Client: How can a small protein grip a site that is mostly greasy side chains, beside a strand whose backbone needs hydrogen bonds? The target is methionyl-tRNA formyltransferase from Eubacteriales.

Target sequence: MDFQKNEVTALRIVFMGTPEFAVPSLEMLVREGYEVVTVVTQPDKPKGRGKKTAMPPVKEFAIKNNIEVLQPSKVKTPEFVNAIRDLKPDLLVTAAYGKILPQDVLDIPPYGA

Starting minibinder, 63 residues: SPFPFEVRFGDDVTVKVYPYNEDLEAIEEVVIKILKRAFRANGQDADEEIEEMAEEVVKLRRQ

Consultant: The starting binder pairs its second strand with target residues Asp90 to Ala96 and lays a helix against the target's Phe21 to Tyr34 stretch. All structures and binding changes here are computed, not measured. Each mutant is compared with the reference, the best binder so far, and only improvements carry forward.

Client: How do you rate valine 30 to threonine with alanine 38 to valine?

Consultant: Harmful, most likely. In the binder's helix, position 30 trades target Tyr34 for Leu11, and position 38 leaves target Phe21. The binder shifts, losing its backbone bond to target Ala96.

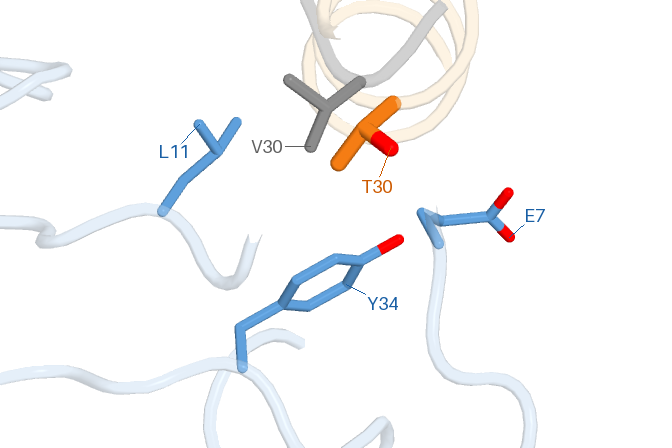
Valine 30 to threonine near target Leu11 and Tyr34, old binder overlaid on the new pose, with the old side chain gray, the new orange and the target blue. Only one of the repeated predictions is pictured each time, with dashes for its possible hydrogen bonds; some don't hold up in repeat predictions, and the text doesn't count them.

Client: Is isoleucine 27 to methionine with isoleucine 34 to leucine worse than the reference?

Consultant: Yes, far worse in prediction. Both helix residues touch more of the target, but position 34 loses its backbone hydrogen bond to target Ser25. Fit may matter more than added contact.

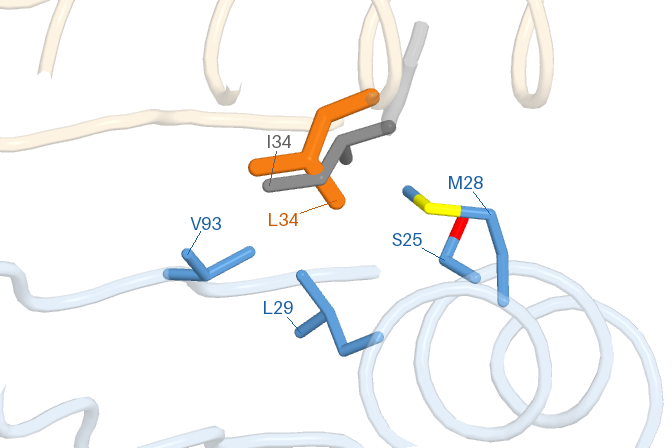
Isoleucine 34 to leucine among target Ser25, Met28, Leu29 and Val93.

Client: What do you predict for tyrosine 18 to histidine, alanine 26 to lysine, isoleucine 27 to arginine and arginine 37 to isoleucine?

Consultant: Probably weaker engagement. Binder His18 keeps the strand pairing but stops packing against target Leu92. Positions 26 and 27, now charged, leave target Leu11, and position 37 leaves target Pro24 and Ser25. Lost greasy contact is a plausible cause.

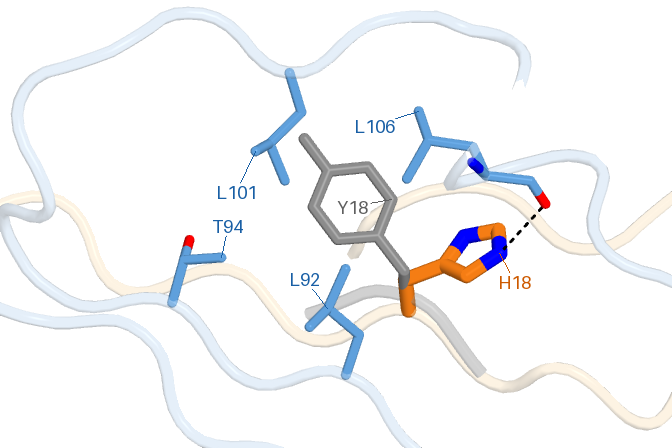
Tyrosine 18 to histidine beside target Leu92 and Leu106.

Client: Does lysine 33 to phenylalanine reduce binding?

Consultant: Yes, a reduction is predicted. The lysine forms a salt bridge with target Glu32 and a hydrogen bond with target Tyr34. The ring can make neither, which probably explains the loss.

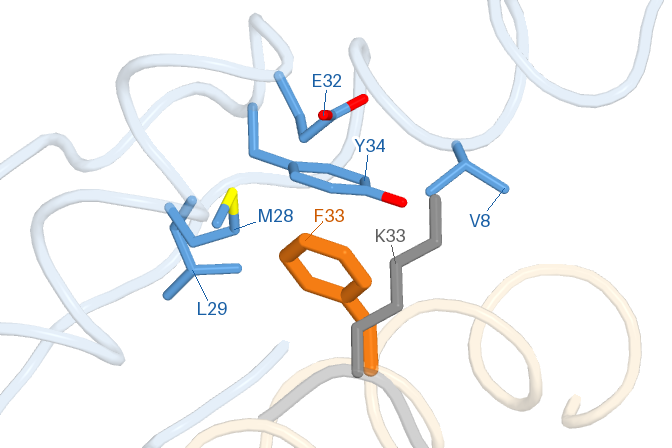
Lysine 33 to phenylalanine near target Met28, Glu32 and Tyr34.

Client: How about glutamate 29 to tyrosine?

Consultant: Neutral, most likely. Either side chain only grazes target Tyr34, and the ring adds just a brush with target Lys5, so this helix position seems peripheral.

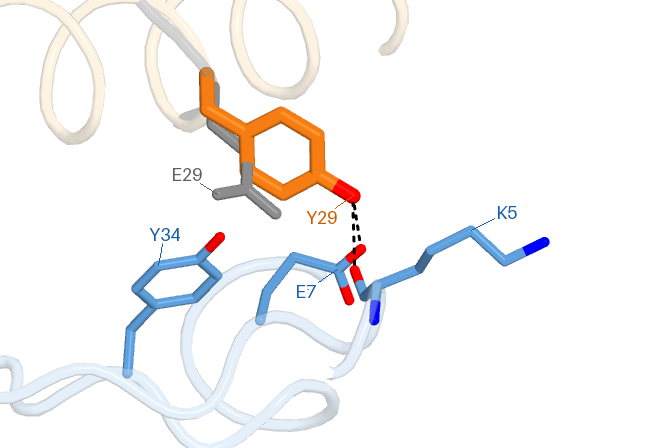
Glutamate 29 to tyrosine near target Lys5 and Tyr34.

Client: Is the alanine 41 to glutamate mutant worse?

Consultant: Yes, it is predicted to be. The alanine rests against target Phe21 and Pro24, while glutamate keeps only Pro24, and binder Ile34 loses its bond to target Ser25. A larger, charged group may sit badly on this nonpolar patch.

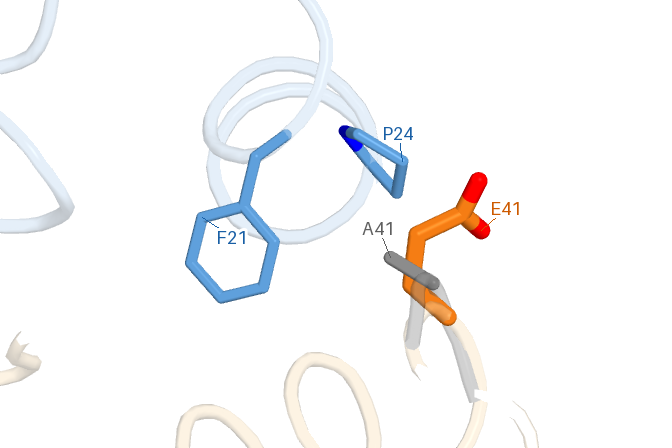
Alanine 41 to glutamate beside target Phe21 and Pro24.

Client: What follows from valine 13 to arginine with valine 15 to isoleucine?

Consultant: Probably stronger engagement, so this becomes the reference. Both strand positions still touch target Phe21, and position 15 keeps target Ala95. Isoleucine may fill that space better, though the contacts cannot assign the credit.

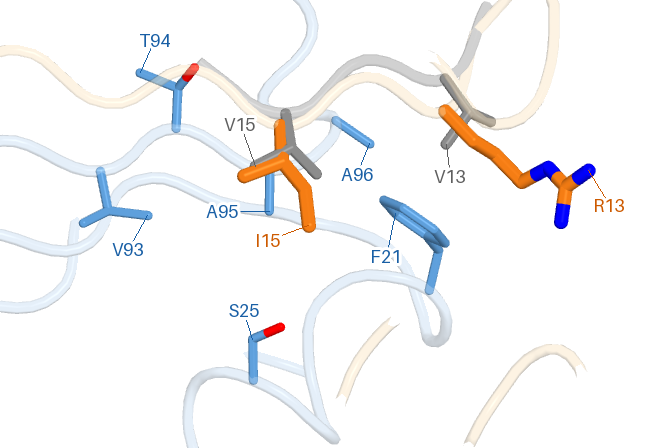
Valine 13 to arginine and valine 15 to isoleucine near target Phe21 and Ala95.

Client: Does aspartate 12 to serine with valine 30 to isoleucine weaken binding?

Consultant: No, predicted binding holds, and the reference stays. Loop position 12 hardly meets target Ala96 either way. Binder Ile30 reaches beyond target Tyr34 to Ile13 and Leu91, without evident benefit.

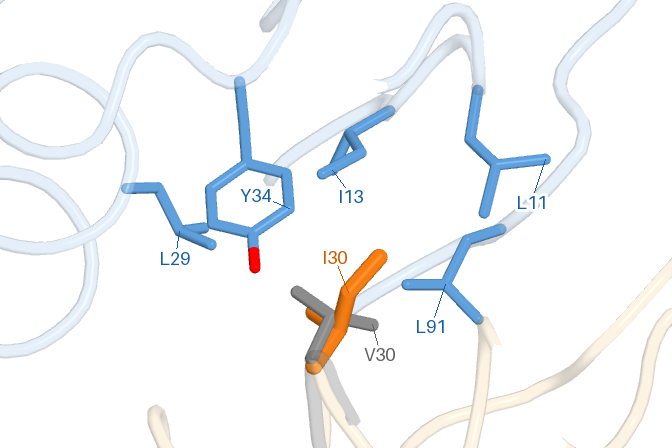
Valine 30 to isoleucine among target Ile13, Tyr34 and Leu91.

Client: Rate threonine 14 to lysine, valine 17 to isoleucine, tyrosine 18 to methionine and valine 30 to alanine.

Consultant: Beneficial, most likely, and all four carry forward. Positions 14 and 18 keep their backbone bonds, and position 30 still meets target Tyr34. Position 17 loosens against target Leu91. Binder Met18 gives up side-chain contact with target Leu92, while binder Phe3 gains target Leu92, Thr94 and Leu101. No single cause stands out.

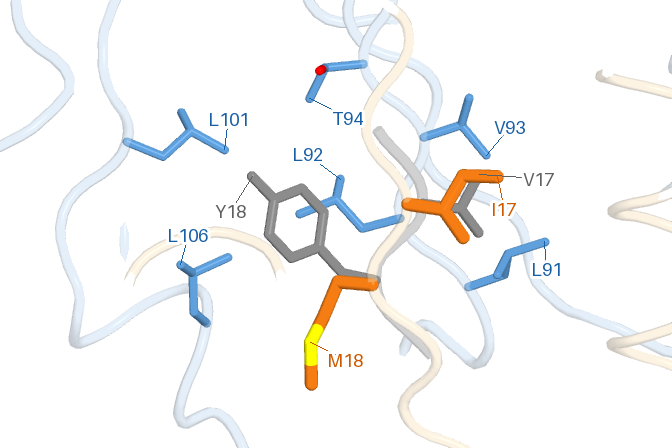
Tyrosine 18 to methionine and valine 17 to isoleucine near target Leu91, Leu92 and Leu106.

Client: Is the mutant with asparagine 21 to tryptophan and isoleucine 27 to tryptophan worse?

Consultant: Yes, much worse by prediction. Both rings meet target Leu11, the binder shifts, and position 21 loses its backbone bond to target Asp90. Binder Phe3 loses its recent contacts too. Together, the rings may be too bulky.

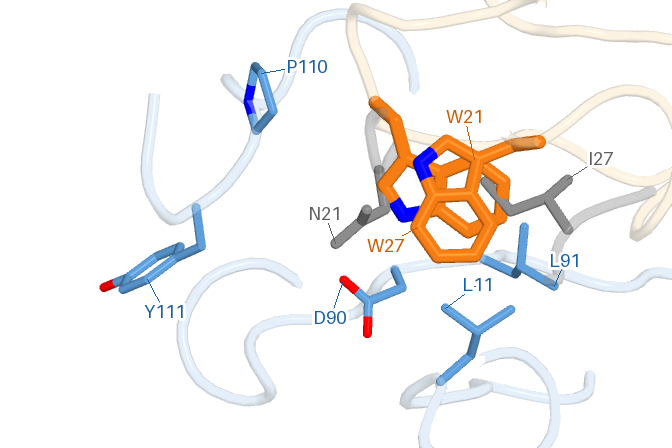
Asparagine 21 to tryptophan and isoleucine 27 to tryptophan near target Leu11 and Asp90.

Client: Predict the consequence of methionine 18 to tyrosine.

Consultant: Probably stronger engagement, giving a new reference. Methionine's side chain touches target Leu106, whereas the restored ring also covers Leu92 and Leu101, taking over from binder Phe3. A broad aromatic face seems to suit these leucines, so the earlier gain probably came from methionine's companion mutations.

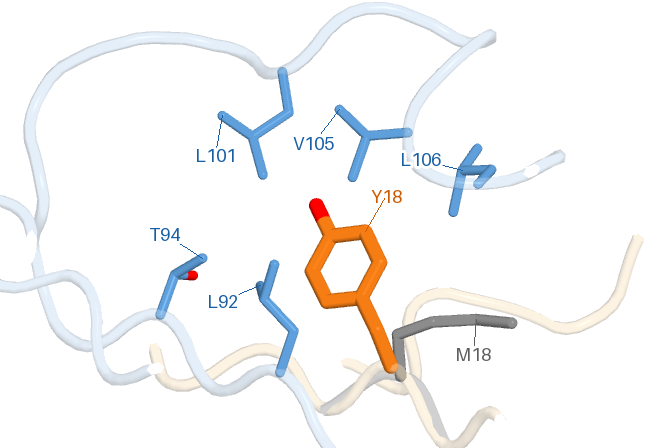
Methionine 18 to tyrosine against target Leu92, Leu101 and Leu106.

Client: Does combining proline 4 to glutamate, lysine 14 to histidine, isoleucine 15 to valine and alanine 26 to glycine reduce binding?

Consultant: Yes, sharply, in the prediction. Position 4 leaves target Leu106, and position 26 nearly leaves target Leu11. The two strand positions keep their partners. Glycine may also destabilize the helix, but the effects cannot be separated.

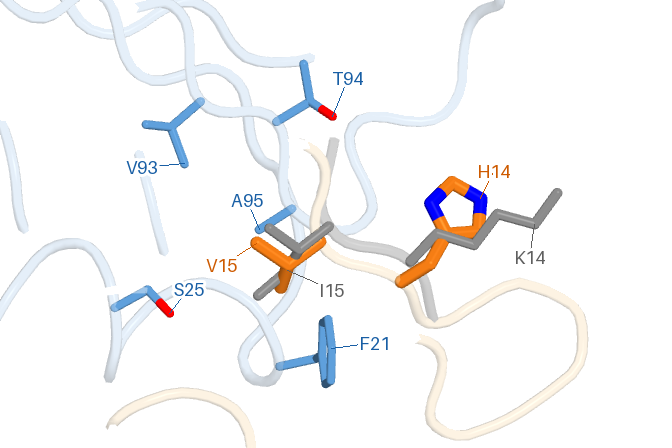
Isoleucine 15 to valine and lysine 14 to histidine near target Phe21 and Ala95.

Client: How would you rate alanine 30 to valine with alanine 41 to valine?

Consultant: Very harmful, most likely. Position 30 adds target Leu11 and position 41 keeps target Pro24, yet binder Ile34 and Arg37 lose their contacts with target Ser25. Earlier references accommodate valine at 30, so I suspect crowding at 41, though this mutant cannot prove it.

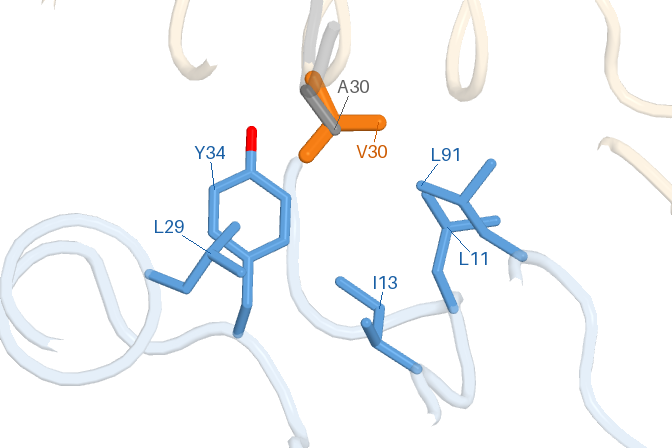
Alanine 30 to valine near target Leu11 and Tyr34.

Client: Is tyrosine 20 to phenylalanine with asparagine 21 to threonine worse than the reference?

Consultant: No, it is predicted to be better and becomes the reference. These loop residues give up side-chain hydrogen bonds to target Val105 and Asp90, but keep their packing and their backbone bonds to Asp90. Binder Tyr18 gains target Val105. The lost bonds may have barely repaid the cost of shedding water.

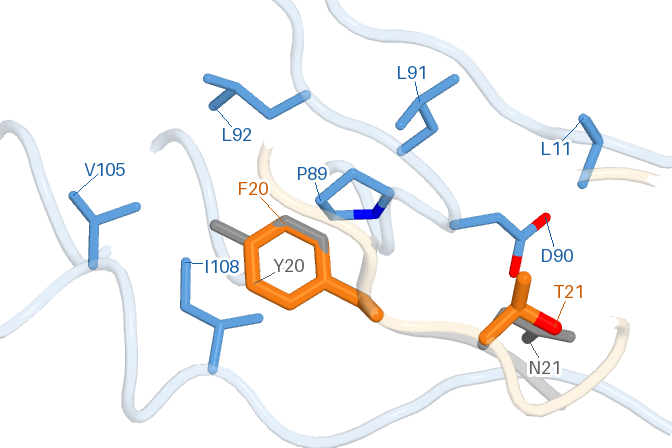
Tyrosine 20 to phenylalanine and asparagine 21 to threonine near target Asp90, Val105 and Ile108.

Client: What do you expect from lysine 14 to histidine with isoleucine 15 to aspartate?

Consultant: Probably far weaker engagement, with no reliable bound structure to inspect. Aspartate would put a charge where isoleucine meets target Phe21 and Ala95, and it favors strands poorly. That is my suspect, although histidine may contribute.

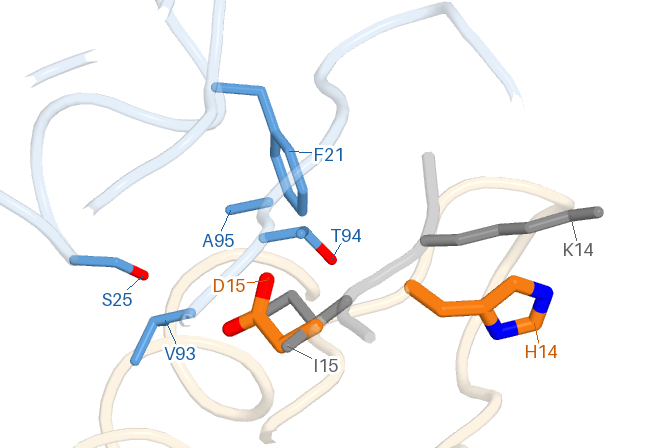
Isoleucine 15 to aspartate and lysine 14 to histidine, with target Phe21 and Ala95.

Client: Does proline 4 to arginine with lysine 33 to phenylalanine reduce binding?

Consultant: Yes, a large drop is predicted. Position 4 loses its light touch on target Leu106, and position 33 again forfeits the salt bridge to target Glu32. That echoes the single mutation, though arginine may add to the cost.

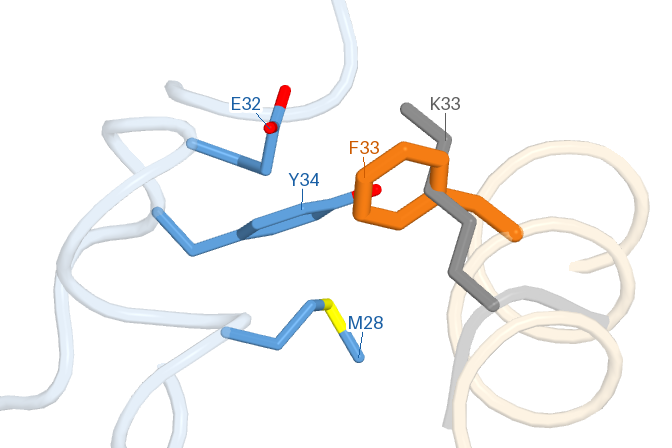
Lysine 33 to phenylalanine beside target Met28, Glu32 and Tyr34.

Client: Rate phenylalanine 20 to asparagine with alanine 26 to isoleucine.

Consultant: Very harmful, most likely. Asparagine bonds to the backbone of target Pro89 but abandons target Leu91, Leu92 and Ile108, while position 26 still meets target Leu11. A polar bond seems a poor substitute for the ring's packing.

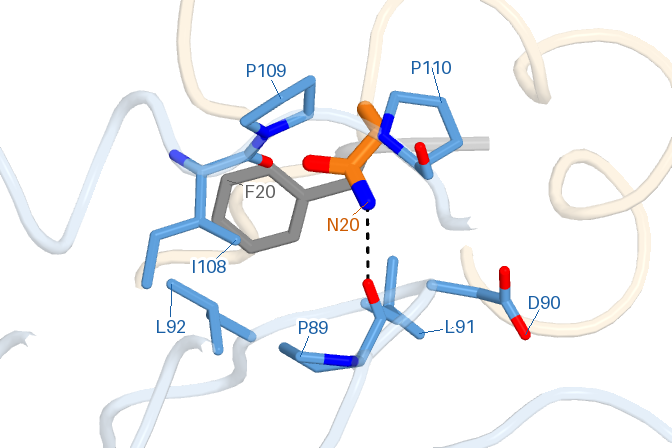
Phenylalanine 20 to asparagine near target Pro89, Leu92 and Ile108.

Client: Is the isoleucine 15 to leucine mutant worse?

Consultant: Yes, far worse as modelled. Leucine keeps target Ala95 but loses Phe21, and binder Ile17 loses target Val93. Isoleucine and valine both reach that phenylalanine, suggesting that branching next to the backbone matters here.

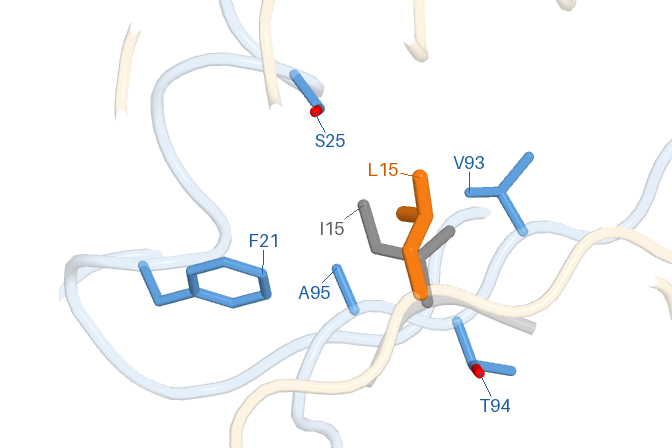
Isoleucine 15 to leucine near target Phe21 and Ala95.

Client: Which design is best overall?

Consultant: The reference that gains Phe20 and Thr21, also carrying Arg13, Lys14, Ile15, Ile17 and Ala30, with Tyr18 restored. Its interface is confidently modelled, and it is predicted to bind far better than the start.

Final sequence: SPFPFEVRFGDDRKIKIYPFTEDLEAIEEAVIKILKRAFRANGQDADEEIEEMAEEVVKLRRQ

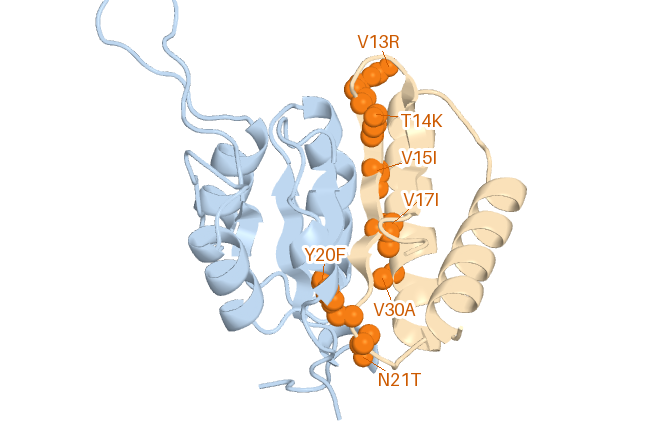
The final complex, target pale blue and binder pale orange, with side chains that differ from the start as orange spheres.

Client: So what does this target want?

Consultant: The predictions favor backbone pairing from binder positions 14, 16, 18, 20 and 21 to the target's Asp90 to Ala96 stretch. Alongside it, they favor isoleucine at 15 against target Phe21, tyrosine at 18 over the target's leucines, and phenylalanine at 20 against target Leu92 and Ile108.

In the binder's helix, they favor Lys33 for target Glu32 and a small residue at 41, and more tentatively keeping Ile34 beside target Ser25. They disfavor leucine at 15, glutamate at 41 and phenylalanine at 33. Combined mutants also caution against charge at 15, a small polar residue at 20, and paired tryptophans at 21 and 27.